A methionine on one helix of the target, a DUF6471 domain-containing protein from Betaproteobacteria, sits cradled by the framework and loops of a 125-residue nanobody. All structures and binding effects described here are computed, and none has been measured.

Target sequence: MNRSPSKSVLLPQSYEAWELTAKELIETEMMRRNIRYKELSRMLEKVGIEESPGQINRKVNRKRFSAAFLLACLVAMGAKTISLE

Starting nanobody: EVQLVESGGGVVQPGRSLRLSCAASGFTVSRALMHWVRQAPGKGLEWIGNILQSGITNYNPSLKSLVTISRDDSTNTLYLQMNSLRAEDTAIYYCAREANSDEVDPDSDGIQVYWGKGTLVTVSS

Folding the sequences together gives this model.
């Protein structure tokens, strides 16, 4: 029997799981807006952040980026809010 | 081998609801970032929403009140529930899995995604 959608979200239970969530937040906005790394690189430049497309790719996929990088990426892409639920 | 097979499409009357399924194989659905995307005739791709590995869901703001994304780990299946269907919801619906970090080409300019073949939903009276 297939279960209905309605399961509560399990909060990440480790630092690594929180890092994964942060990566997925960036990727969500990129996918939602069809933004590629070259475009994101240009958008970050407009807010004073120099990151090449390759640097963005590496940071996002290694999940070791600062809170400032996360916020800048989200705002540069036009995100007004994020969902943590 | 990663495979995604959508099903549940068909012809449906306006105002009705429809649930689409995406059966996944070659990976565990709850261990990937999964998306639903659609393409209406003559239009570009429209992102519907996603479900993170954590279970957090995000939706296109224009569709948020009309759709729900969920998954069932016991059947390894992703779902899209669509309510109050209208003619403009006629589209091919795709599920998509993002490549994990260890699968990513470091020279890629974008997010790498595995696509399903899609399932057609036609909303007509």
């Amino acid at each position: 029997m297939n279960r209905s959608p309605s399961k509560s979200v399990l909060l990440p239970q480790s630092y690594e799981a929180w890092e994964l969530t942060a990566k997925e937040l960036i990727e969500t906005e990129m996918m939602r807006r069809n933004i590629r790394y070259k475009e994101l690189s240009r958008m970050l430049e407009k807010v004073g952040i120099e990151e090449s497309p390759g640097q963005i790719n590496r940071k996002v996929n290694r999940k070791r980026f600062s809170a400032a990088f996360l916020l800048a990426c989200l705002v540069a892409m036009g995100a007004k809010t994020i969902s943590l639920e | 081998e990663v495979q995604l097979v959508e099903s549940g499409g068909g012809v449906v009357q306006p105002g009705r609801s429809l649930r689409l399924s995406c059966a996944a194989s070659g990976f565990t659905v709850s261990r990937a970032l999964m998306h639903w995307v659609r393409q209406a005739p003559g239009k570009g791709l429209e992102w519907i929403g996603n479900i993170l590995q954590s279970g957090i869901t995000n939706y296109n703001p224009s569709l948020k009140s009309l759709v729900t994304i969920s998954r069932d780990d016991s059947t390894n299946t992703l779902y899209l529930q669509m309510n109050s269907l209208r003619a403009e919801d006629t589209a091919i619906y795709y599920c998509a899995r993002e490549a994990n970090s260890d699968e990513v080409d470091p020279d890629s300019d974008g997010i790498q995604v595995y696509w399903g073949k899609g399932t057609l939903v036609t909303v007509s009276s």

Residues are numbered sequentially along each chain, without an antibody scheme. The target's methionine is M31, surrounded at the outset by binder H35, W47, V113 and W115. Nearby, CDR1 and CDR2 meet target E24, while CDR3 extends past target E27 toward R36 and N61. Each round mutates the parent sequence, meaning the best design so far.

Round 1. Does the L52I variant retain, exceed or fall short of the binding of the parent sequence?

Prediction: It falls short. In CDR2, isoleucine rests against target E24 as leucine does, but its neighbors shift. Binder S54 and N58 gain hydrogen bonds, while Q53 loses its side-chain bond to target E24, and W47 and E98 lose packing. Branching closer to the backbone may fit this spot poorly.

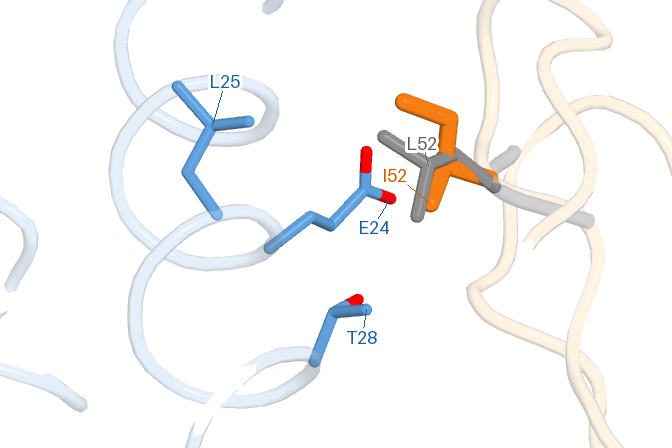
L52I is shown with the old side chain in gray, the new one in orange, and target E24, L25 and T28 in blue. Dashes in these pictures mark polar contacts in a single prediction; the discussion ignores those that don't recur across predictions.

Round 2. Is the L52K variant a stronger binder than the parent sequence?

Prediction: No, weaker. Lysine lies against target E24 without forming a salt bridge, and binder Q53 loses both its packing and its hydrogen bonds to that glutamate. An opposite charge nearby apparently cannot make up for disturbing Q53.

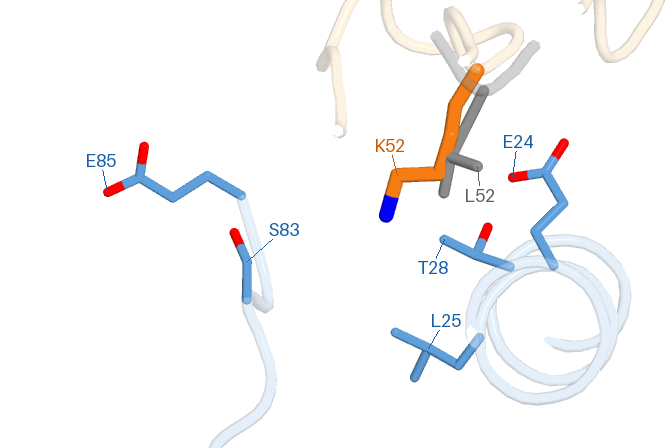
L52K appears with target E24, T28 and E85.

Round 3. Do L33K and S101D together cost us anything in binding?

Prediction: Yes, a great deal is lost. In the parent sequence, L33 of CDR1 leans on target E24, and S101 of CDR3 hydrogen-bonds to the backbone of target N61. The variant cannot be placed reliably on the target, so its contacts cannot tell us which mutation is responsible.

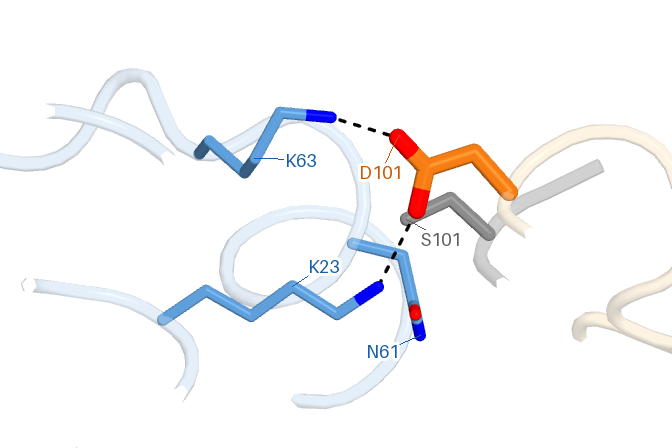
S101D is drawn with target K23, N61 and K63.

Round 4. Would you keep or drop S101D on its own?

Prediction: Drop it; binding suffers. Aspartate exchanges serine's hydrogen bond and packing at target N61 for salt bridges with target K23 and K63. It has no hydroxyl to donate to a backbone carbonyl, and pairing with flexible lysines may be poor compensation.

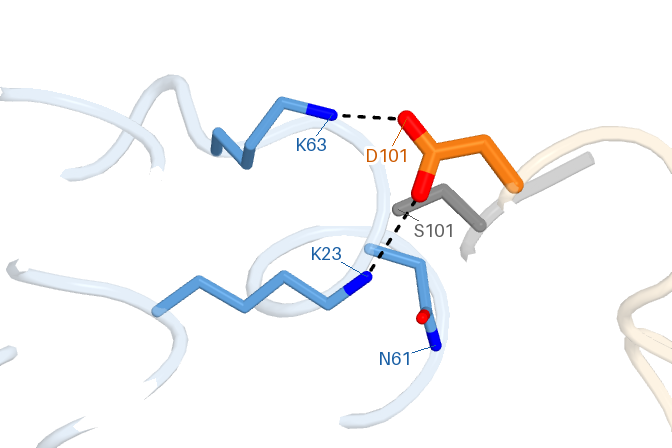
Target K23, N61 and K63 are shown around S101D.

Round 5. I'm curious: does I56V leave the target bound more firmly than the parent sequence does?

Prediction: No, less firmly. This CDR2 isoleucine lies across L84 and E85 at the target's C terminus. Valine keeps E85 and meets target V9 but gives up L84, while binder W47 slips off target T28. The shorter side chain probably fills the space less well.

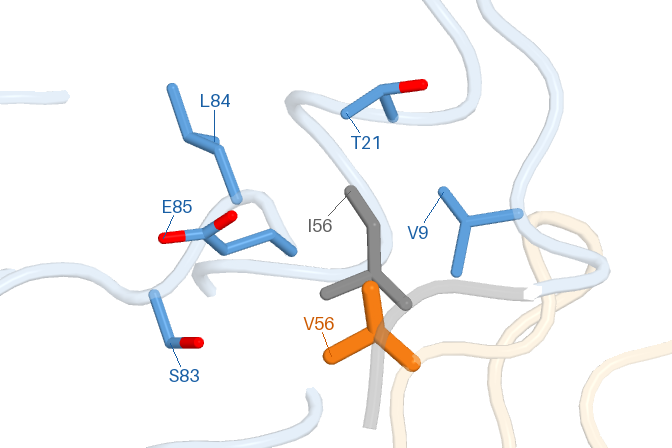
I56V appears with target V9, L84 and E85.

Round 6. Does L33K alone match, exceed or fall short of the parent sequence in binding?

Prediction: It falls far short. Where leucine sits against target E24, lysine leaves the nanobody without any dependable binding orientation. This mutation is enough to account for the loss in round 3, and suggests that position 33 needs nonpolar packing despite its acidic surroundings.

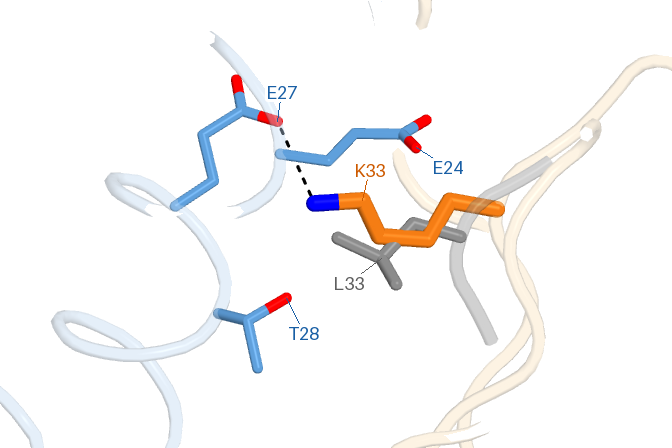
L33K is shown with target E24, E27 and T28.

Round 7. Is a variant combining L33K and Y59F a stronger binder than the parent sequence?

Prediction: No, far weaker. Y59 in CDR2 only grazes target R32 beforehand, and again no trustworthy arrangement of the complex emerges. Since L33K does this alone, the effect of removing the tyrosine hydroxyl remains unknown.

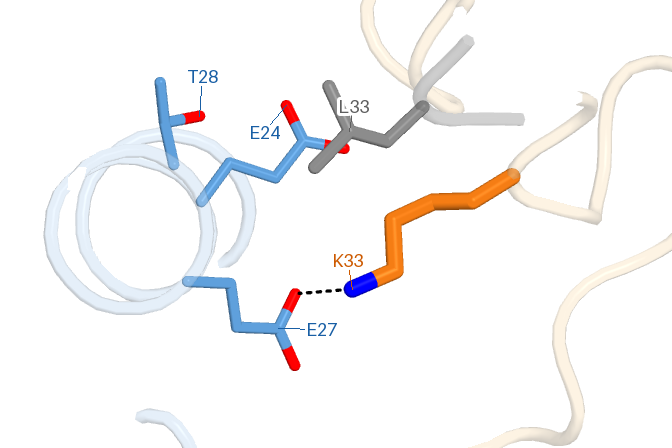
The L33K mutation of this pair appears beside target E24, E27 and T28.

Round 8. Do A99Y and S108A cost us any binding?

Prediction: No, they gain binding, and both CDR3 mutations enter the parent sequence. Position 99 has no consistent target contact before or after, and position 108 keeps its backbone hydrogen bond to target N57. Binder S101 even loses its packing against target N61. These contacts do not explain the gain, and neither mutation can be credited separately.

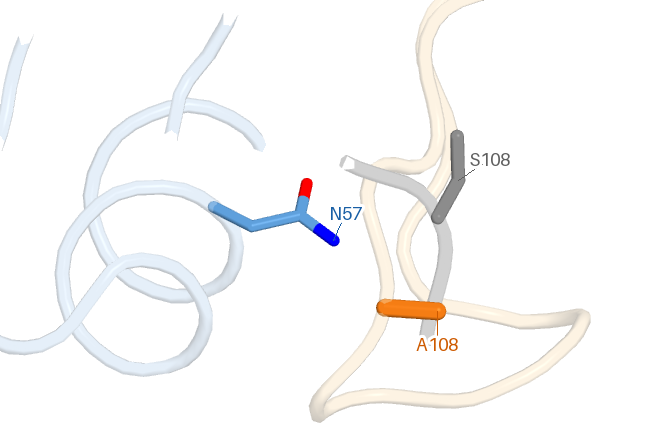
S108A is drawn next to target N57.

Round 9. Would you keep or drop the variant with L52K and G55E?

Prediction: Drop it; binding declines. Lysine stays against target E24 and adds a hydrogen bond to the backbone of target E85. The new CDR2 glutamate just brushes target K7, where glycine has no stable contact. Binder I56 loses target L84, however. Given round 2, lysine is a plausible cause, though G55E may contribute.

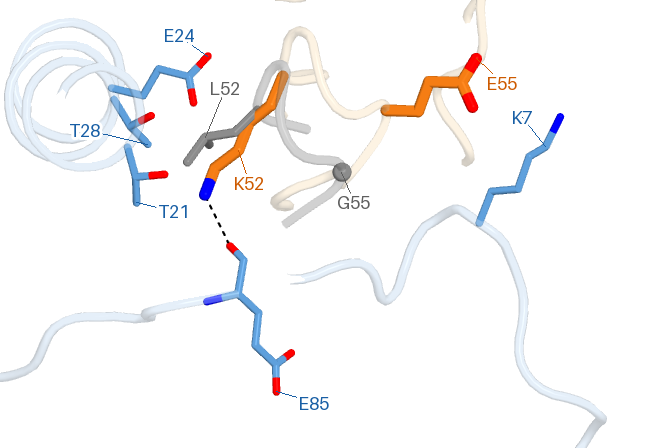
L52K and G55E appear with target K7, E24 and E85.

Round 10. Could you tell me whether L52P with D107I holds the target more firmly than the parent sequence?

Prediction: No, less firmly. Proline hardly reaches target E24, and binder I56 parts from target E85. Position 107 in CDR3 makes no lasting contact as either residue. Losing leucine's packing and constraining the CDR2 backbone is a likely explanation, although the mutations are not separated.

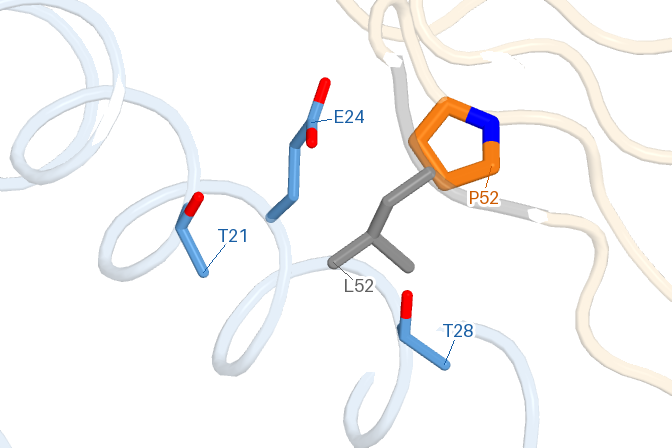
L52P is shown with target T21, E24 and T28.

Round 11. Does P106S retain, exceed or fall short of the binding of the parent sequence?

Prediction: It retains it. In the current parent sequence, this CDR3 proline merely skims target G54 and N57, and serine skims P53 and G54. Little seems to depend on so light a touch, and proline stays.

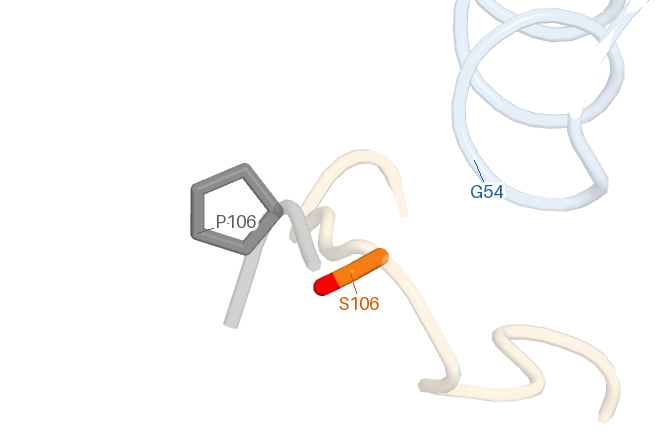
P106S appears near target G54, with the old binder overlaid on the new pose.

Round 12. Is the T57Y variant a stronger binder than the parent sequence?

Prediction: No, about equivalent. Both side chains at this CDR2 position make only glancing contact with target S83 and E85, so the ring finds no new surface. Binder I56 loses its packing on E85 without evident penalty. Threonine remains.

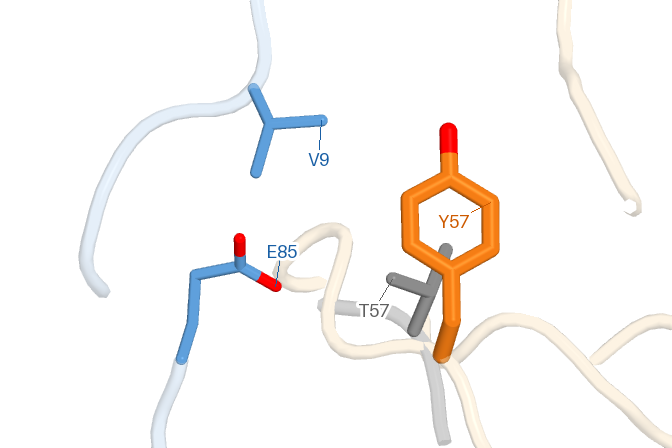
T57Y is drawn with target V9 and E85.

Round 13. Does Q53M cost us anything in binding to the target?

Prediction: Yes, binding is lost. The CDR2 glutamine nestles against target L20 and E24, making side-chain and backbone hydrogen bonds with E24. Methionine keeps only L20, and binder I56 loses target L84. As the two side chains are similar in size, the missing amide probably matters most.

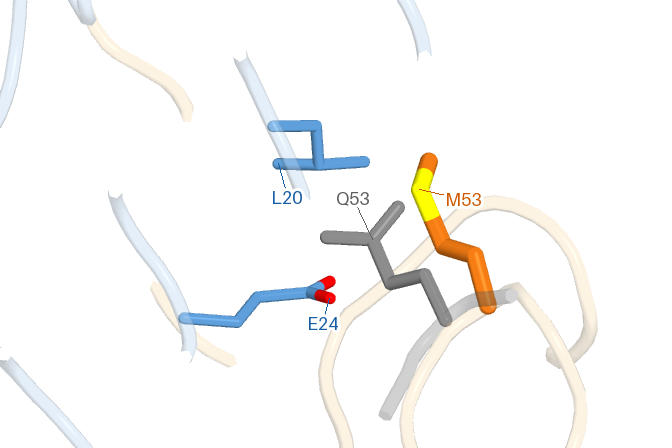
Q53M is shown beside target L20 and E24.

Round 14. Would you keep the E98M variant or drop it?

Prediction: Keep it; binding improves, and M98 joins the parent sequence. This CDR3 position presses against target E27, so glutamate puts negative charges side by side. Methionine preserves the packing with a neutral chain, which likely relieves the repulsion.

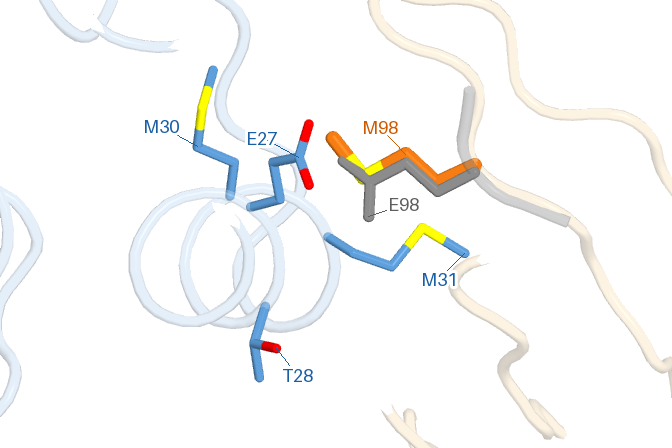
E98M appears with target E27, M30 and M31.

Round 15. I'd appreciate your insight: do N100D and S101D leave the target more firmly bound?

Prediction: No, less firmly. N100 in CDR3 hydrogen-bonds to target E27, Y37 and N61, whereas aspartate holds no steady contact. D101 again pairs with target K23 and K63, replacing a backbone bond to target N57, while binder D109 and I111 lose interactions with target R36. Aspartate at 100 may be repelled by E27, but S101D is unfavorable alone, so their shares are uncertain.

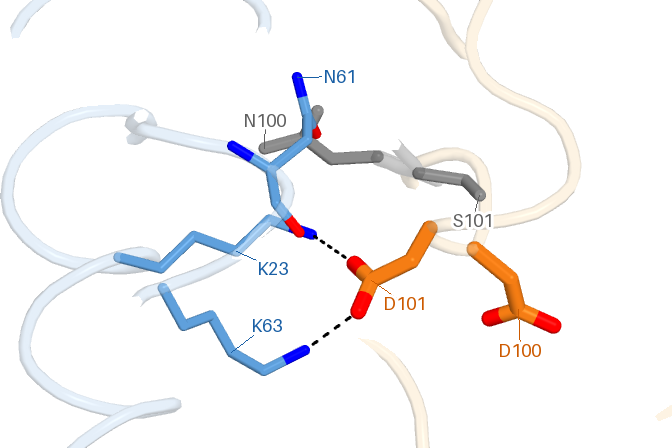
N100D and S101D appear with target K23, N61 and K63, with the old binder overlaid on the new pose.

Round 16. With L33H and Q53Y, does binding match, exceed or fall short of that of the parent sequence?

Prediction: It falls short. Histidine keeps leucine's contacts with target E24 and E27 and adds hydrogen bonds to E27 and T28, while binder N100 gains a backbone bond to target K23. Tyrosine retains target L20 and the backbone bond to E24, but loses glutamine's other contacts there. That loss, or the cost of burying histidine, may outweigh the added bonds.

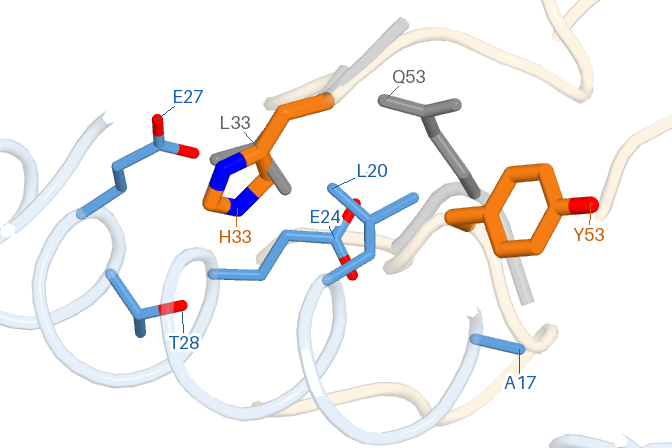
L33H and Q53Y are drawn with target L20, E24, E27 and T28.

Round 17. Do L33I and I56L make a stronger binder than the parent sequence?

Prediction: No, weaker. Isoleucine at 33 still meets target E24 and E27, while leucine at 56 keeps target E85 but loses L84. Both mutations preserve size and hydrophobicity, which points to shape at one or both positions.

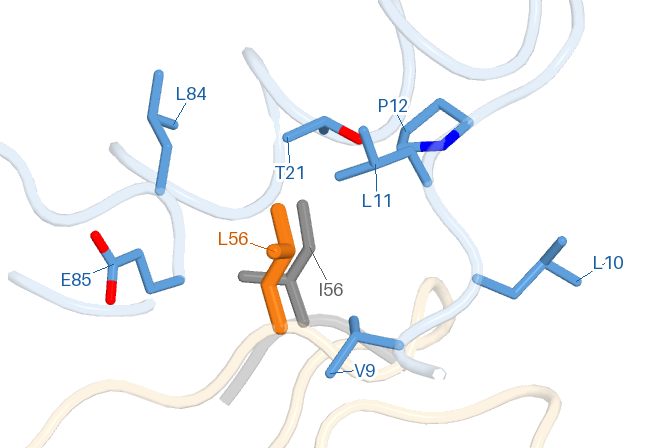
I56L is shown with target P12, L84 and E85.

Round 18. Does I56M cost us any binding?

Prediction: No cost; binding holds, and the parent sequence is unchanged. Methionine trades target E85 for P12 while staying on L84. Valine and leucine both lose L84 in designs predicted to be weaker, so that contact appears to matter more than E85.

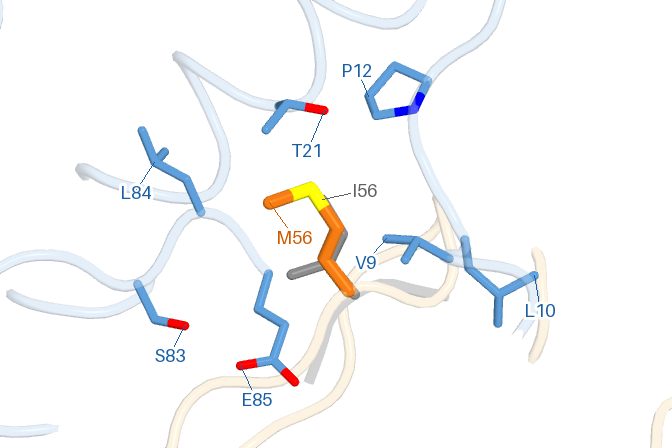
I56M appears with target P12, L84 and E85.

Round 19. Would you keep the N50S variant or drop it?

Prediction: Keep it; binding improves, and S50 is carried forward. Serine gives up the CDR2 asparagine's hydrogen bond to target T28 and scarcely reaches it. Meanwhile binder L52 settles on target L25, binder M98 reaches target M31, and binder N58 bonds to the backbone of target S83. A smaller residue may let the surrounding surfaces fit more closely.

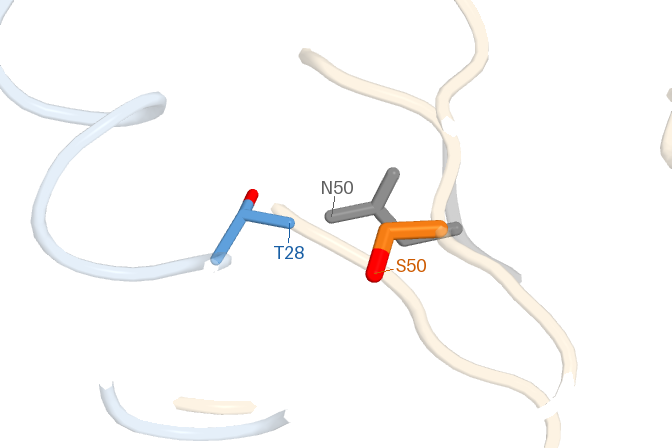
N50S is shown beside target T28.

The best design overall carries N50S, E98M, A99Y and S108A. It is predicted to bind far better than the starting nanobody, and its interface is modelled with confidence.

Final sequence: EVQLVESGGGVVQPGRSLRLSCAASGFTVSRALMHWVRQAPGKGLEWIGSILQSGITNYNPSLKSLVTISRDDSTNTLYLQMNSLRAEDTAIYYCARMYNSDEVDPDADGIQVYWGKGTLVTVSS

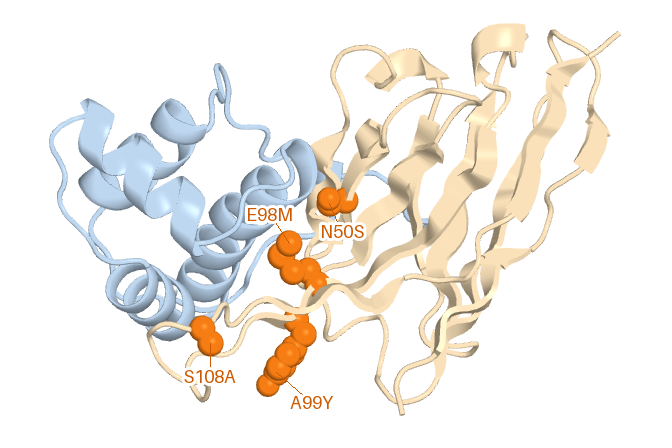
The whole final complex shows the target in pale blue and the binder in pale orange, with the N50S, E98M, A99Y and S108A side chains as orange spheres.

What does this target want from a binder? The predictions favor uncharged packing along the helix bearing E24, E27 and M31. On the binder, that means leucines at 33 and 52, a hydrogen-bonding glutamine at 53, a small serine at 50, and methionine at 98, which joins H35, V113 and W115 around target M31. Binder position 56 suits isoleucine or methionine, both able to reach target L84. In CDR3, the modelled interface uses N100's amide to link target E27, Y37 and N61, serine at 101 beside target N57, and D109 and I111 to hold target R36. Binder Y99 and A108 are favored as a pair, while positions 57 and 106 tolerate the mutations tried.

The predictions argue most strongly against lysine at binder position 33. They also disfavor lysine or isoleucine at 52, valine at 56, acids at 98 or 101, and removing the amide at 53. Here a new salt bridge or hydrogen bond is no assurance of better predicted binding, particularly when it displaces existing contacts.